The target is a bacterial CheW-like domain-containing protein. Its binding site is built mostly from strands, with a few helix and loop residues alongside.

Target sequence: MTNNYFIFTIENQRYGVELSAVEKVIRAVELIALPEAPEILLGLINMRGKIIPVVNIRKQFRLPAREIELNDRIILCRIATRSIAFIADTVEGIVTFSQHQLESGGQIFPEMEKYIEGVGKIKENTVIIYNIRKFFSDKDIDDVKDAAI

Starting design, an 88-residue minibinder: DDGDYVERFDYTIISEKGDTVLVQVFVSYNENDPLNKLKAHASFYLLDENGEFAEITVIPVEGTLNGESMEDAAEKLLKKAYKKYEAQ

Co-folded model of the target and the binder:
């Protein structure tokens, strides 16, 4: 089986998500702050009247916190009628992996294993394929969407 | 489950505003599908004056392979996706 993945970086580590989940990538904009937000949320953005939660992916990946920078990219994802976004340091484009090019990700981060689809390589560098669909089913994301506006 | 394939087709388009837009059309198909269905994702890269992307838009479209080459089918899928791209 062969799939396309959108590739981005955070703290110089390559990650990917299935291309079918990606709707749009834009340059970073200022987020709408949420008082008392769950740790999973960084804030909200307004995309032509649609309020979209921005996931704190650095916290999810147990990476150092960092302020949003001008060159950061917001990756907007959509599955069915649900949308979320997250912020990456850079974007690298789209790659194709066959099934046998992906290995199990179970030994990278035990706490993150449920969100890792697999691990691949691009030019000798590791790419961690993140399972965005499991993140869409997270209860905290659902609760925030219901509470926002 | 085996027999799934993806082919990539690259295009350069000048938008109605005169902007250069690079497009990658990824066509997914299964050679064992008796209905010859095609699913595609078109990734539209809008470039700025420095040749760096200003925005990426990903648009899904579908079609059917009707005795034409895959290149011809990809161009039809591109046209469907481009209409959606322009409508945004």
């Amino acid at each position: 089986m062969t799939n396309n993945y959108f590739i981005f970086t955070i703290e110089n580590q390559r990650y990917g998500v299935e291309l079918s989940a990606v709707e749009k990538v834009i340059r970073a904009v200022e987020l709408i702050a949420l008082p008392e937000a769950p740790e999973i949320l960084l804030g909200l953005i307004n995309m032509r009247g649609k309020i979209i939660p921005v996931v704190n992916i650095r916290k999810q990946f147990r990476l150092p916190a960092r302020e949003i920078e001008l060159n950061d990219r917001i990756i907007l994802c959509r599955i069915a009628t649900r949308s979320i976004a997250f912020i990456a340091d850079t974007v690298e484009g789209i790659v194709t992996f066959s099934q046998h090019q992906l290995e199990s990700g179970g030994q990278i981060f035990p706490e993150m294993e449920k969100y890792i689809e697999g691990v691949g390589k691009i030019k000798e560098n590791t790419v961690i394929i993140y399972n965005i669909r499991k993140f869409f089913s997270d209860k905290d994301i659902d609760d925030v969407k219901d509470a926002a506006i | 489950d085996d027999g799934d394939y993806v082919e990539r087709f690259d295009y350069t388009i000048i938008s109605e505003k005169g902007d250069t837009v690079l497009v990658q059309v990824f066509v997914s198909y299964n050679e064992n599908d008796p209905l010859n269905k095609l699913k595609a994702h078109a990734s539209f890269y809008l470039l700025d004056e420095n040749g760096e992307f200003a925005e990426i838009t990903v648009i899904p479209v579908e079609g059917t392979l009707n005795g034409e080459s895959m290149e011809d089918a990809a161009e039809k899928l591109l046209k469907k996706a481009y209409k959606k791209y322009e409508a945004q």

The site includes the target's N-terminal residues, its stretch from L19 to R27, and its R73, V91 and I94. All structures and binding effects here are computed, and none is measured. Each step mutates the parent, meaning the best binder so far.

Step 1. Is the predicted effect of S43->N with E55->Q on affinity enhancing, neutral or detrimental?

Result: Strongly detrimental. In the parent, E55 on strand 4 lies against target K24 and I26 and forms a salt bridge with the lysine, while S43 on strand 3 grazes target L19 and I94. The variant cannot be placed reliably. Losing the charge may hurt, as may a larger polar group beside hydrophobic residues.

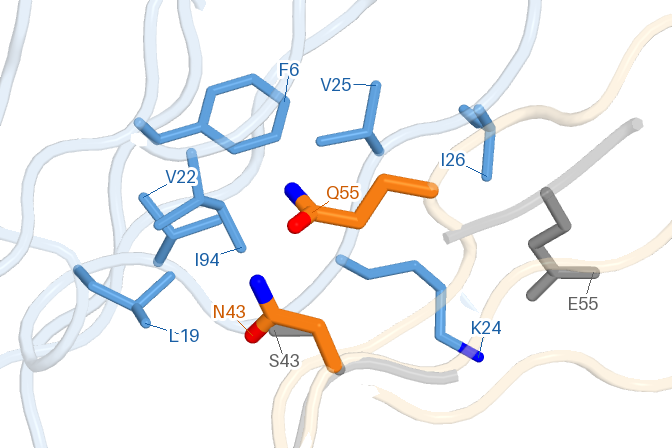
E55->Q and S43->N laid onto the parent's pose, with old side chains gray, new ones orange, and target residues including L19, K24 and I94 blue. These views use one predicted model apiece and draw its polar contacts as dashes; the description keeps to bonds found in a majority of the models.

Step 2. Do D4->L and D48->G give better predicted affinity than the parent has?

Result: No, poorer. D4 on strand 1 only brushes target M1 and T2, whereas loop residue D48 pairs with target R27. No dependable pose emerges. Glycine cannot keep that salt bridge and may loosen the loop, though the leucine could also contribute.

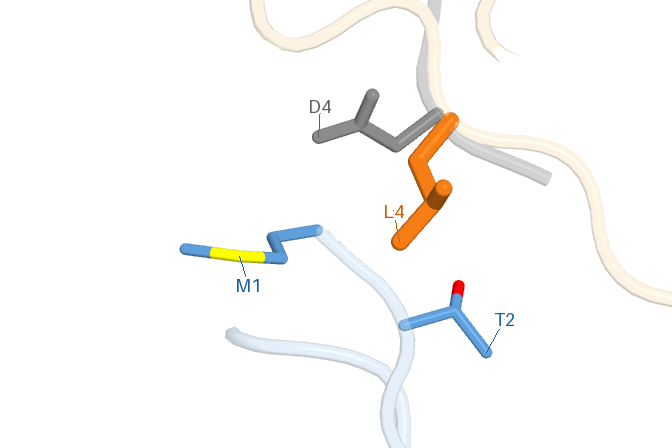
D4->L laid onto the parent's pose, beside target M1 and T2.

Step 3. Tighter or looser modelled binding after E52->W and F53->D?

Result: Looser. In this binder loop, E52 lightly touches target R27, and F53 rests against target R73 and V91. The variant's placement is uncertain, so the contacts cannot separate the added bulk at 52 from the new charge at 53.

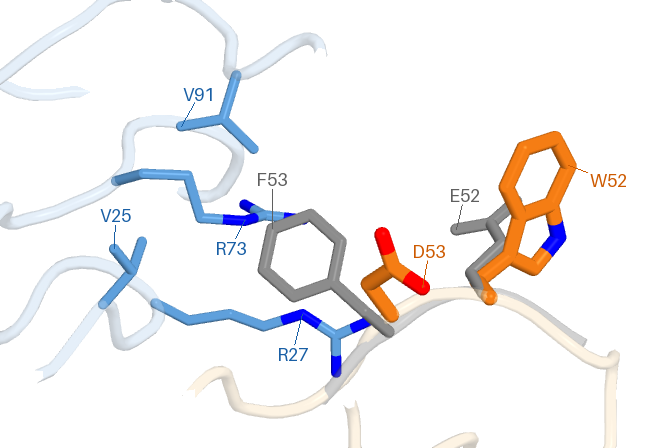
E52->W and F53->D on the parent's pose, with target R27, R73 and V91.

Step 4. Are F26->M and E55->V expected to enhance or reduce affinity?

Result: Expected to reduce it greatly. F26 on strand 2 sits against target N4 and I94. Methionine replaces its flat ring with a flexible chain, and valine at 55 cannot pair with the charge of target K24. Either loss could explain why no convincing pose is found.

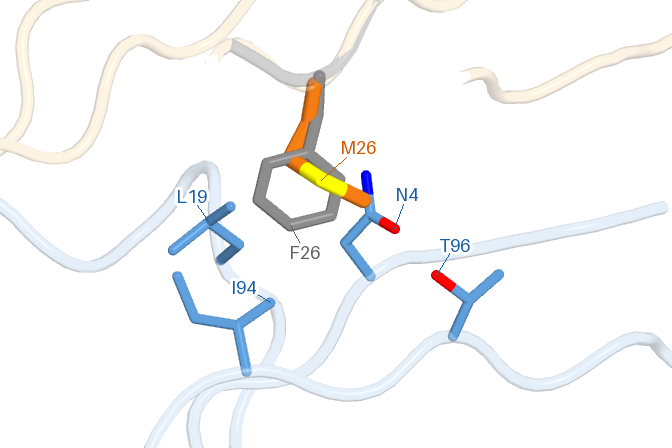
F26->M on the parent's pose, with target N4, L19, I94 and T96.

Step 5. How do D4->S and V25->L affect predicted affinity: are they enhancing, neutral or detrimental?

Result: Strongly enhancing, and both are carried forward. S4 skims target M1 and T2 just as the aspartate does, and binder position 25 on strand 2 has no lasting target contact before or after. The contacts do not explain the gain. Better packing within the binder and one less negative charge are both possibilities.

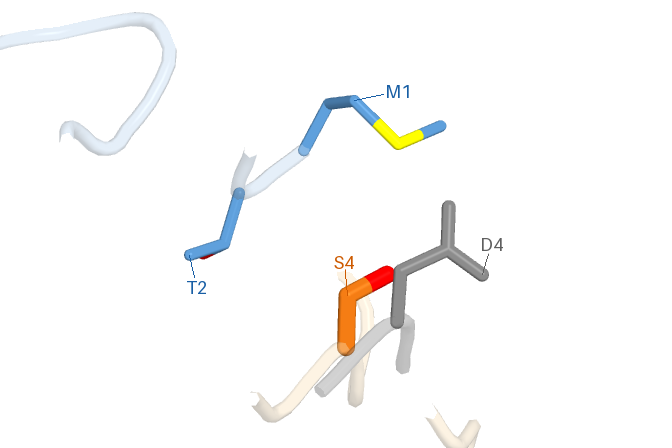
D4->S beside target M1 and T2.

Step 6. Is affinity predicted to be better than the parent's with Q24->Y and Y45->M?

Result: No, about equal, so the parent stays. Both strand positions give up faint contacts, Q24 with target I94 and Y45 with target G93 and I94. Elsewhere, binder E52 loses a salt bridge to target R27, and E55 loses its bridge and packing with target K24. New bonds to target R73, a salt bridge from D48 and a hydrogen bond from the F53 backbone, may compensate.

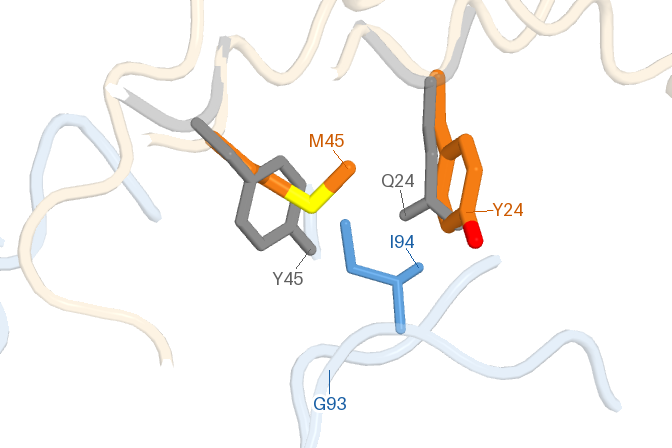
Q24->Y and Y45->M with target G93 and I94.

Step 7. Is computed binding tighter or looser after Y5->K and I56->P?

Result: Far looser. Y5 on strand 1 makes no consistent target contact. I56 on strand 4 nestles against target F6 and V25 and shares a backbone hydrogen bond with that valine. Proline lacks an amide hydrogen and distorts strands, making it the likelier cause, though there is no reliable pose to check.

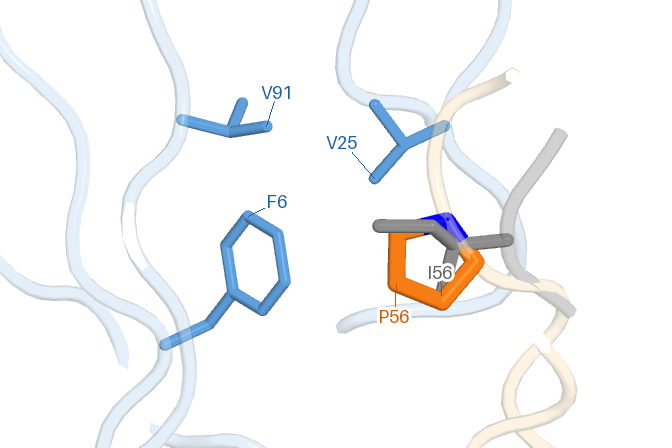
I56->P on the parent's pose, with target F6, V25 and V91.

Step 8. Should V6->T with K37->R be expected to raise or lower affinity?

Result: Expected to lower it. V6 on strand 1 packs against target T2 and T96, while the similarly sized but more polar threonine only grazes target T2 and N4. Position 37 on strand 3 has no steady hold on the target either way, which suggests that the lost packing is responsible.

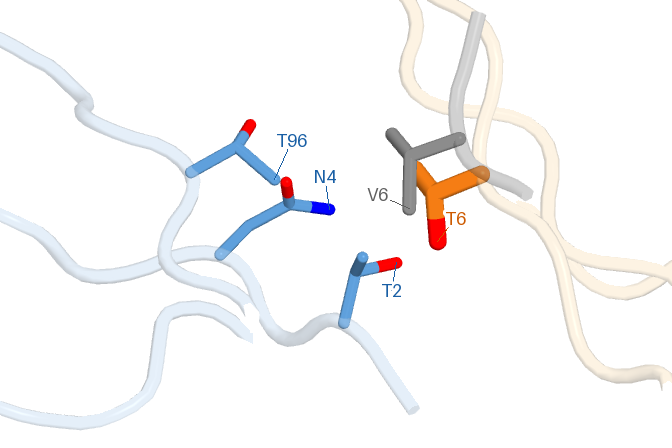
V6->T with target T2, N4 and T96.

Step 9. Is F53->A enhancing, neutral or detrimental for predicted affinity?

Result: Enhancing, and it joins the parent. The ring's packing against target R73 and V91 gives way to light alanine contacts with target R27 and R73. Reduced contact does not itself explain a gain, but a small side chain may let the loop settle more comfortably.

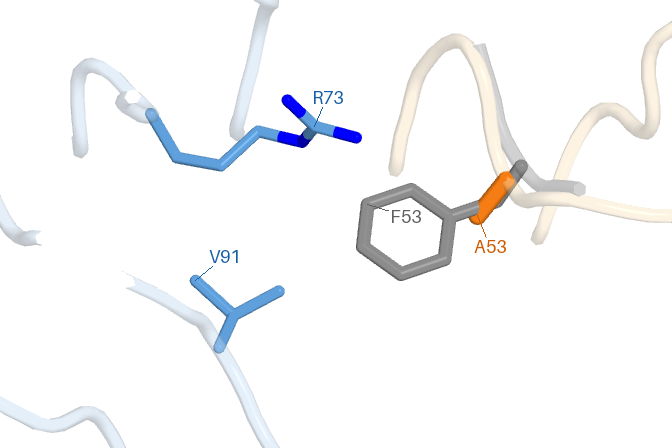
F53->A beside target R73 and V91.

Step 10. Do A53->Y and I56->V improve on the parent's predicted affinity?

Result: No, it is far poorer. Tyrosine returns a ring to the loop near target R27 and R73, and valine shortens the side chain that reaches target F6 and V25. The complex cannot be modelled with confidence. Crowding at 53 and underfilling at 56 are both plausible.

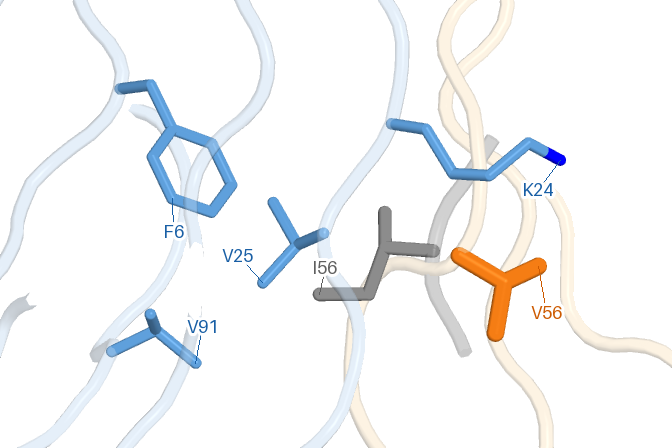
I56->V on the parent's pose, with target F6, V25 and V91.

Step 11. Tighter or looser predicted binding with D2->N and E55->L?

Result: Much looser. In the parent, loop residue D2 hydrogen-bonds to the backbone of target M1, and E55 pairs with target K24. The variant has no trustworthy pose. Leucine could lie along the lysine but cannot match its charge, a likely cost, although the change at 2 may add to it.

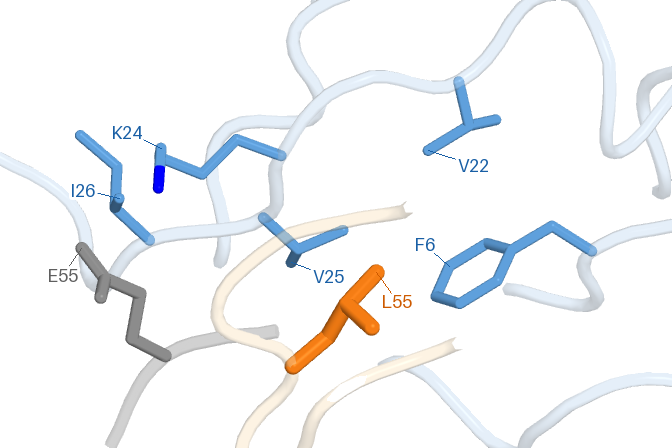
E55->L on the parent's pose, with target K24, V25 and I26.

Step 12. Is I56->F expected to be affinity-enhancing or affinity-reducing?

Result: Expected to be sharply reducing. Phenylalanine keeps the backbone hydrogen bond and packing with target V25 but loses contact with target F6. This lone mutation suggests that shape matters here as well as hydrophobicity, with the ring fitting less well than branched isoleucine.

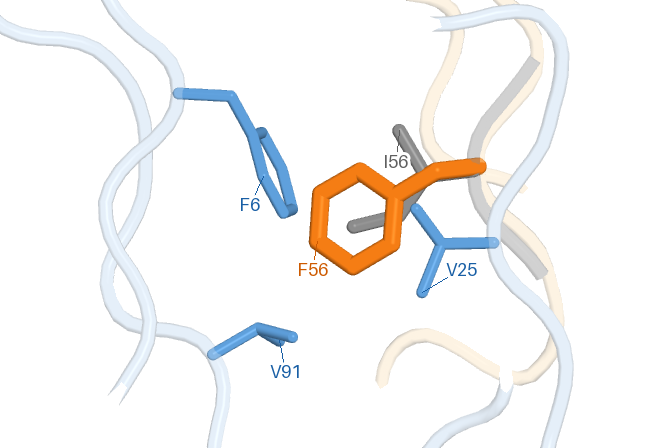
I56->F with target F6, V25 and V91.

Step 13. Enhancing, neutral or detrimental: what do E55->M and T57->Q do to computed affinity?

Result: They are strongly detrimental. In the parent, both strand 4 residues hold target K24, E55 by a salt bridge and T57 by a hydrogen bond. Disturbing both may release the lysine, but the variant's pose is too uncertain to show this.

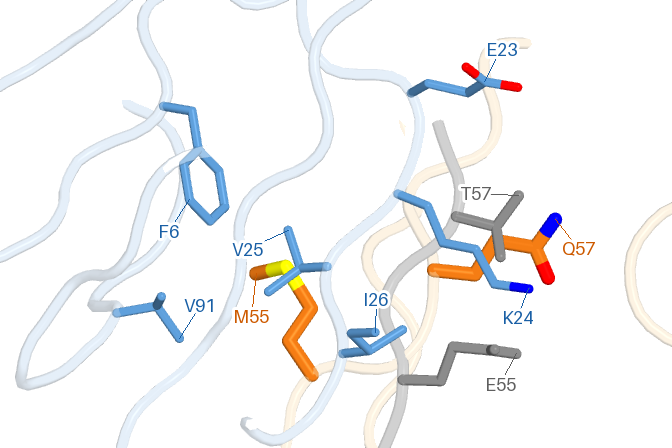
E55->M and T57->Q with target E23, K24 and I26.

Step 14. Does T57->Y give better modelled affinity than the parent has?

Result: No, far poorer. Tyrosine leans on target K24 in place of threonine's hydrogen bond, and binder E55 loses both its packing and its salt bridge there. The ring seems to displace the glutamate from the lysine. A new hydrogen bond from the binder's A53 backbone to target R73 apparently cannot make up the difference.

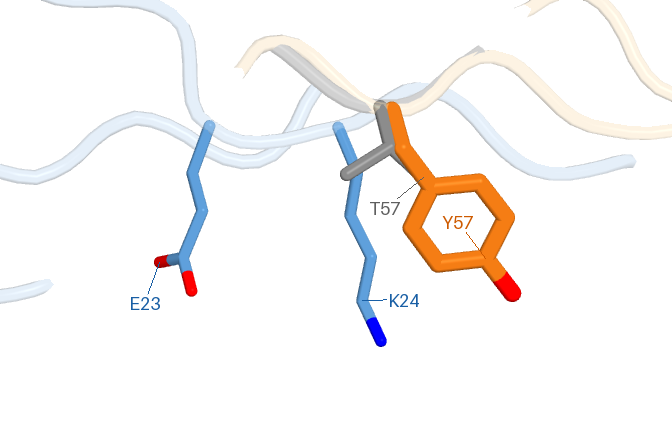
T57->Y beside target E23 and K24.

Step 15. Is binding predicted to tighten or loosen after S28->E and T57->S?

Result: To loosen. Serine keeps the hydrogen bond to target K24, and position 28 on strand 2 still only brushes target N4, so the contacts leave this unexplained. The missing methyl group or the added charge could matter.

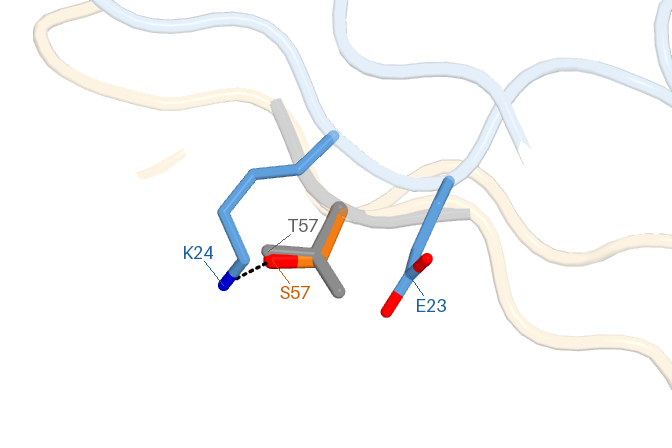
T57->S beside target E23 and K24.

Step 16. Are S28->N and S43->V expected to enhance affinity or reduce it?

Result: Expected to enhance it, and both are kept. Each serine makes only marginal contact. The longer N28 hydrogen-bonds to target N4 and the backbone of target T2, while V43 packs against target L19 and I94. Each seems suited to its surroundings, one polar and one hydrophobic, but their contributions cannot be separated.

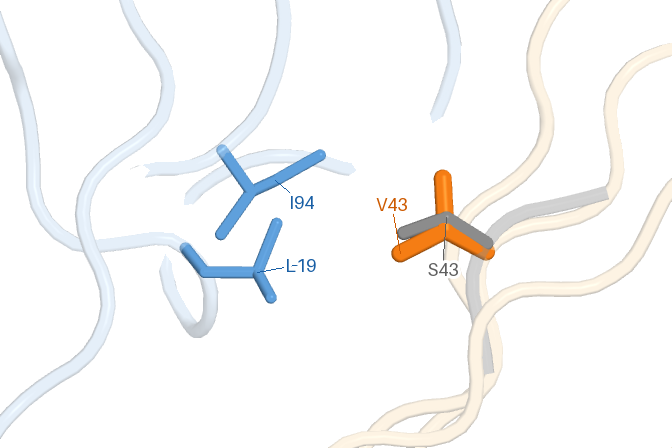
S43->V with target L19 and I94.

Step 17. Is the predicted effect of Q24->A with A54->D enhancing, neutral or detrimental to affinity?

Result: Neutral, so neither is kept. A54 on strand 4 skims target V25, I26 and R27, and aspartate there forms a salt bridge with the arginine. However, binder E52 loses its own bridge to that arginine, N28 loses its bond to target T2, and position 24 loses its slight touch on target I94. The gains and losses may cancel.

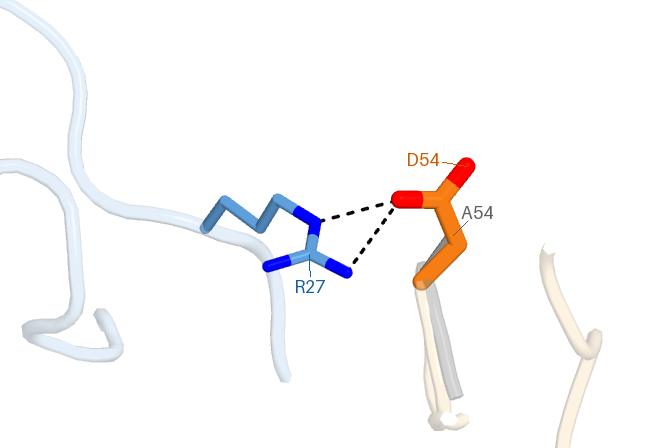
A54->D beside target R27.

The best design overall comes from step 16. It carries D4->S, V25->L, S28->N, S43->V and F53->A, has a confidently modelled interface, and is predicted to bind far better than the start.

Final sequence: DDGSYVERFDYTIISEKGDTVLVQLFVNYNENDPLNKLKAHAVFYLLDENGEAAEITVIPVEGTLNGESMEDAAEKLLKKAYKKYEAQ

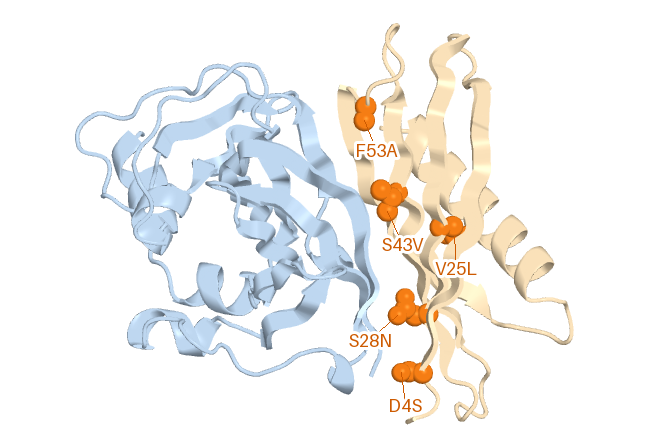
The whole final complex, with the target pale blue, the binder pale orange, and side chains that differ from the start as orange spheres.

What does this target want from a binder?

The predictions favor a binder strand that pairs with the target's, with backbone hydrogen bonds from I56 and V58 to target V25 and E23. Isoleucine is the preferred side chain at 56, reaching target F6, and E55 and T57 offer target K24 a negative charge and a small hydrogen-bonding partner.

Across the binder's sheet, the models favor hydrophobic V6 against target T2, N4 and T96, with F26 and V43 on target I94, and H41, V43 and V58 around target L19. Polar D2, S4 and N28 hydrogen-bond to the target's N-terminal backbone, and acidic D48 and E52 pair with target R27. Alanine does best of the residues tried at 53. The support for S4 with L25, and for N28 with V43, applies to each pair together.

The clearest things to avoid are aromatic rings at binder positions 56 and 57. Paired mutations also argue, less directly, against proline or valine at 56, an uncharged residue at 55, a polar one at 6, and removing D48 or F26.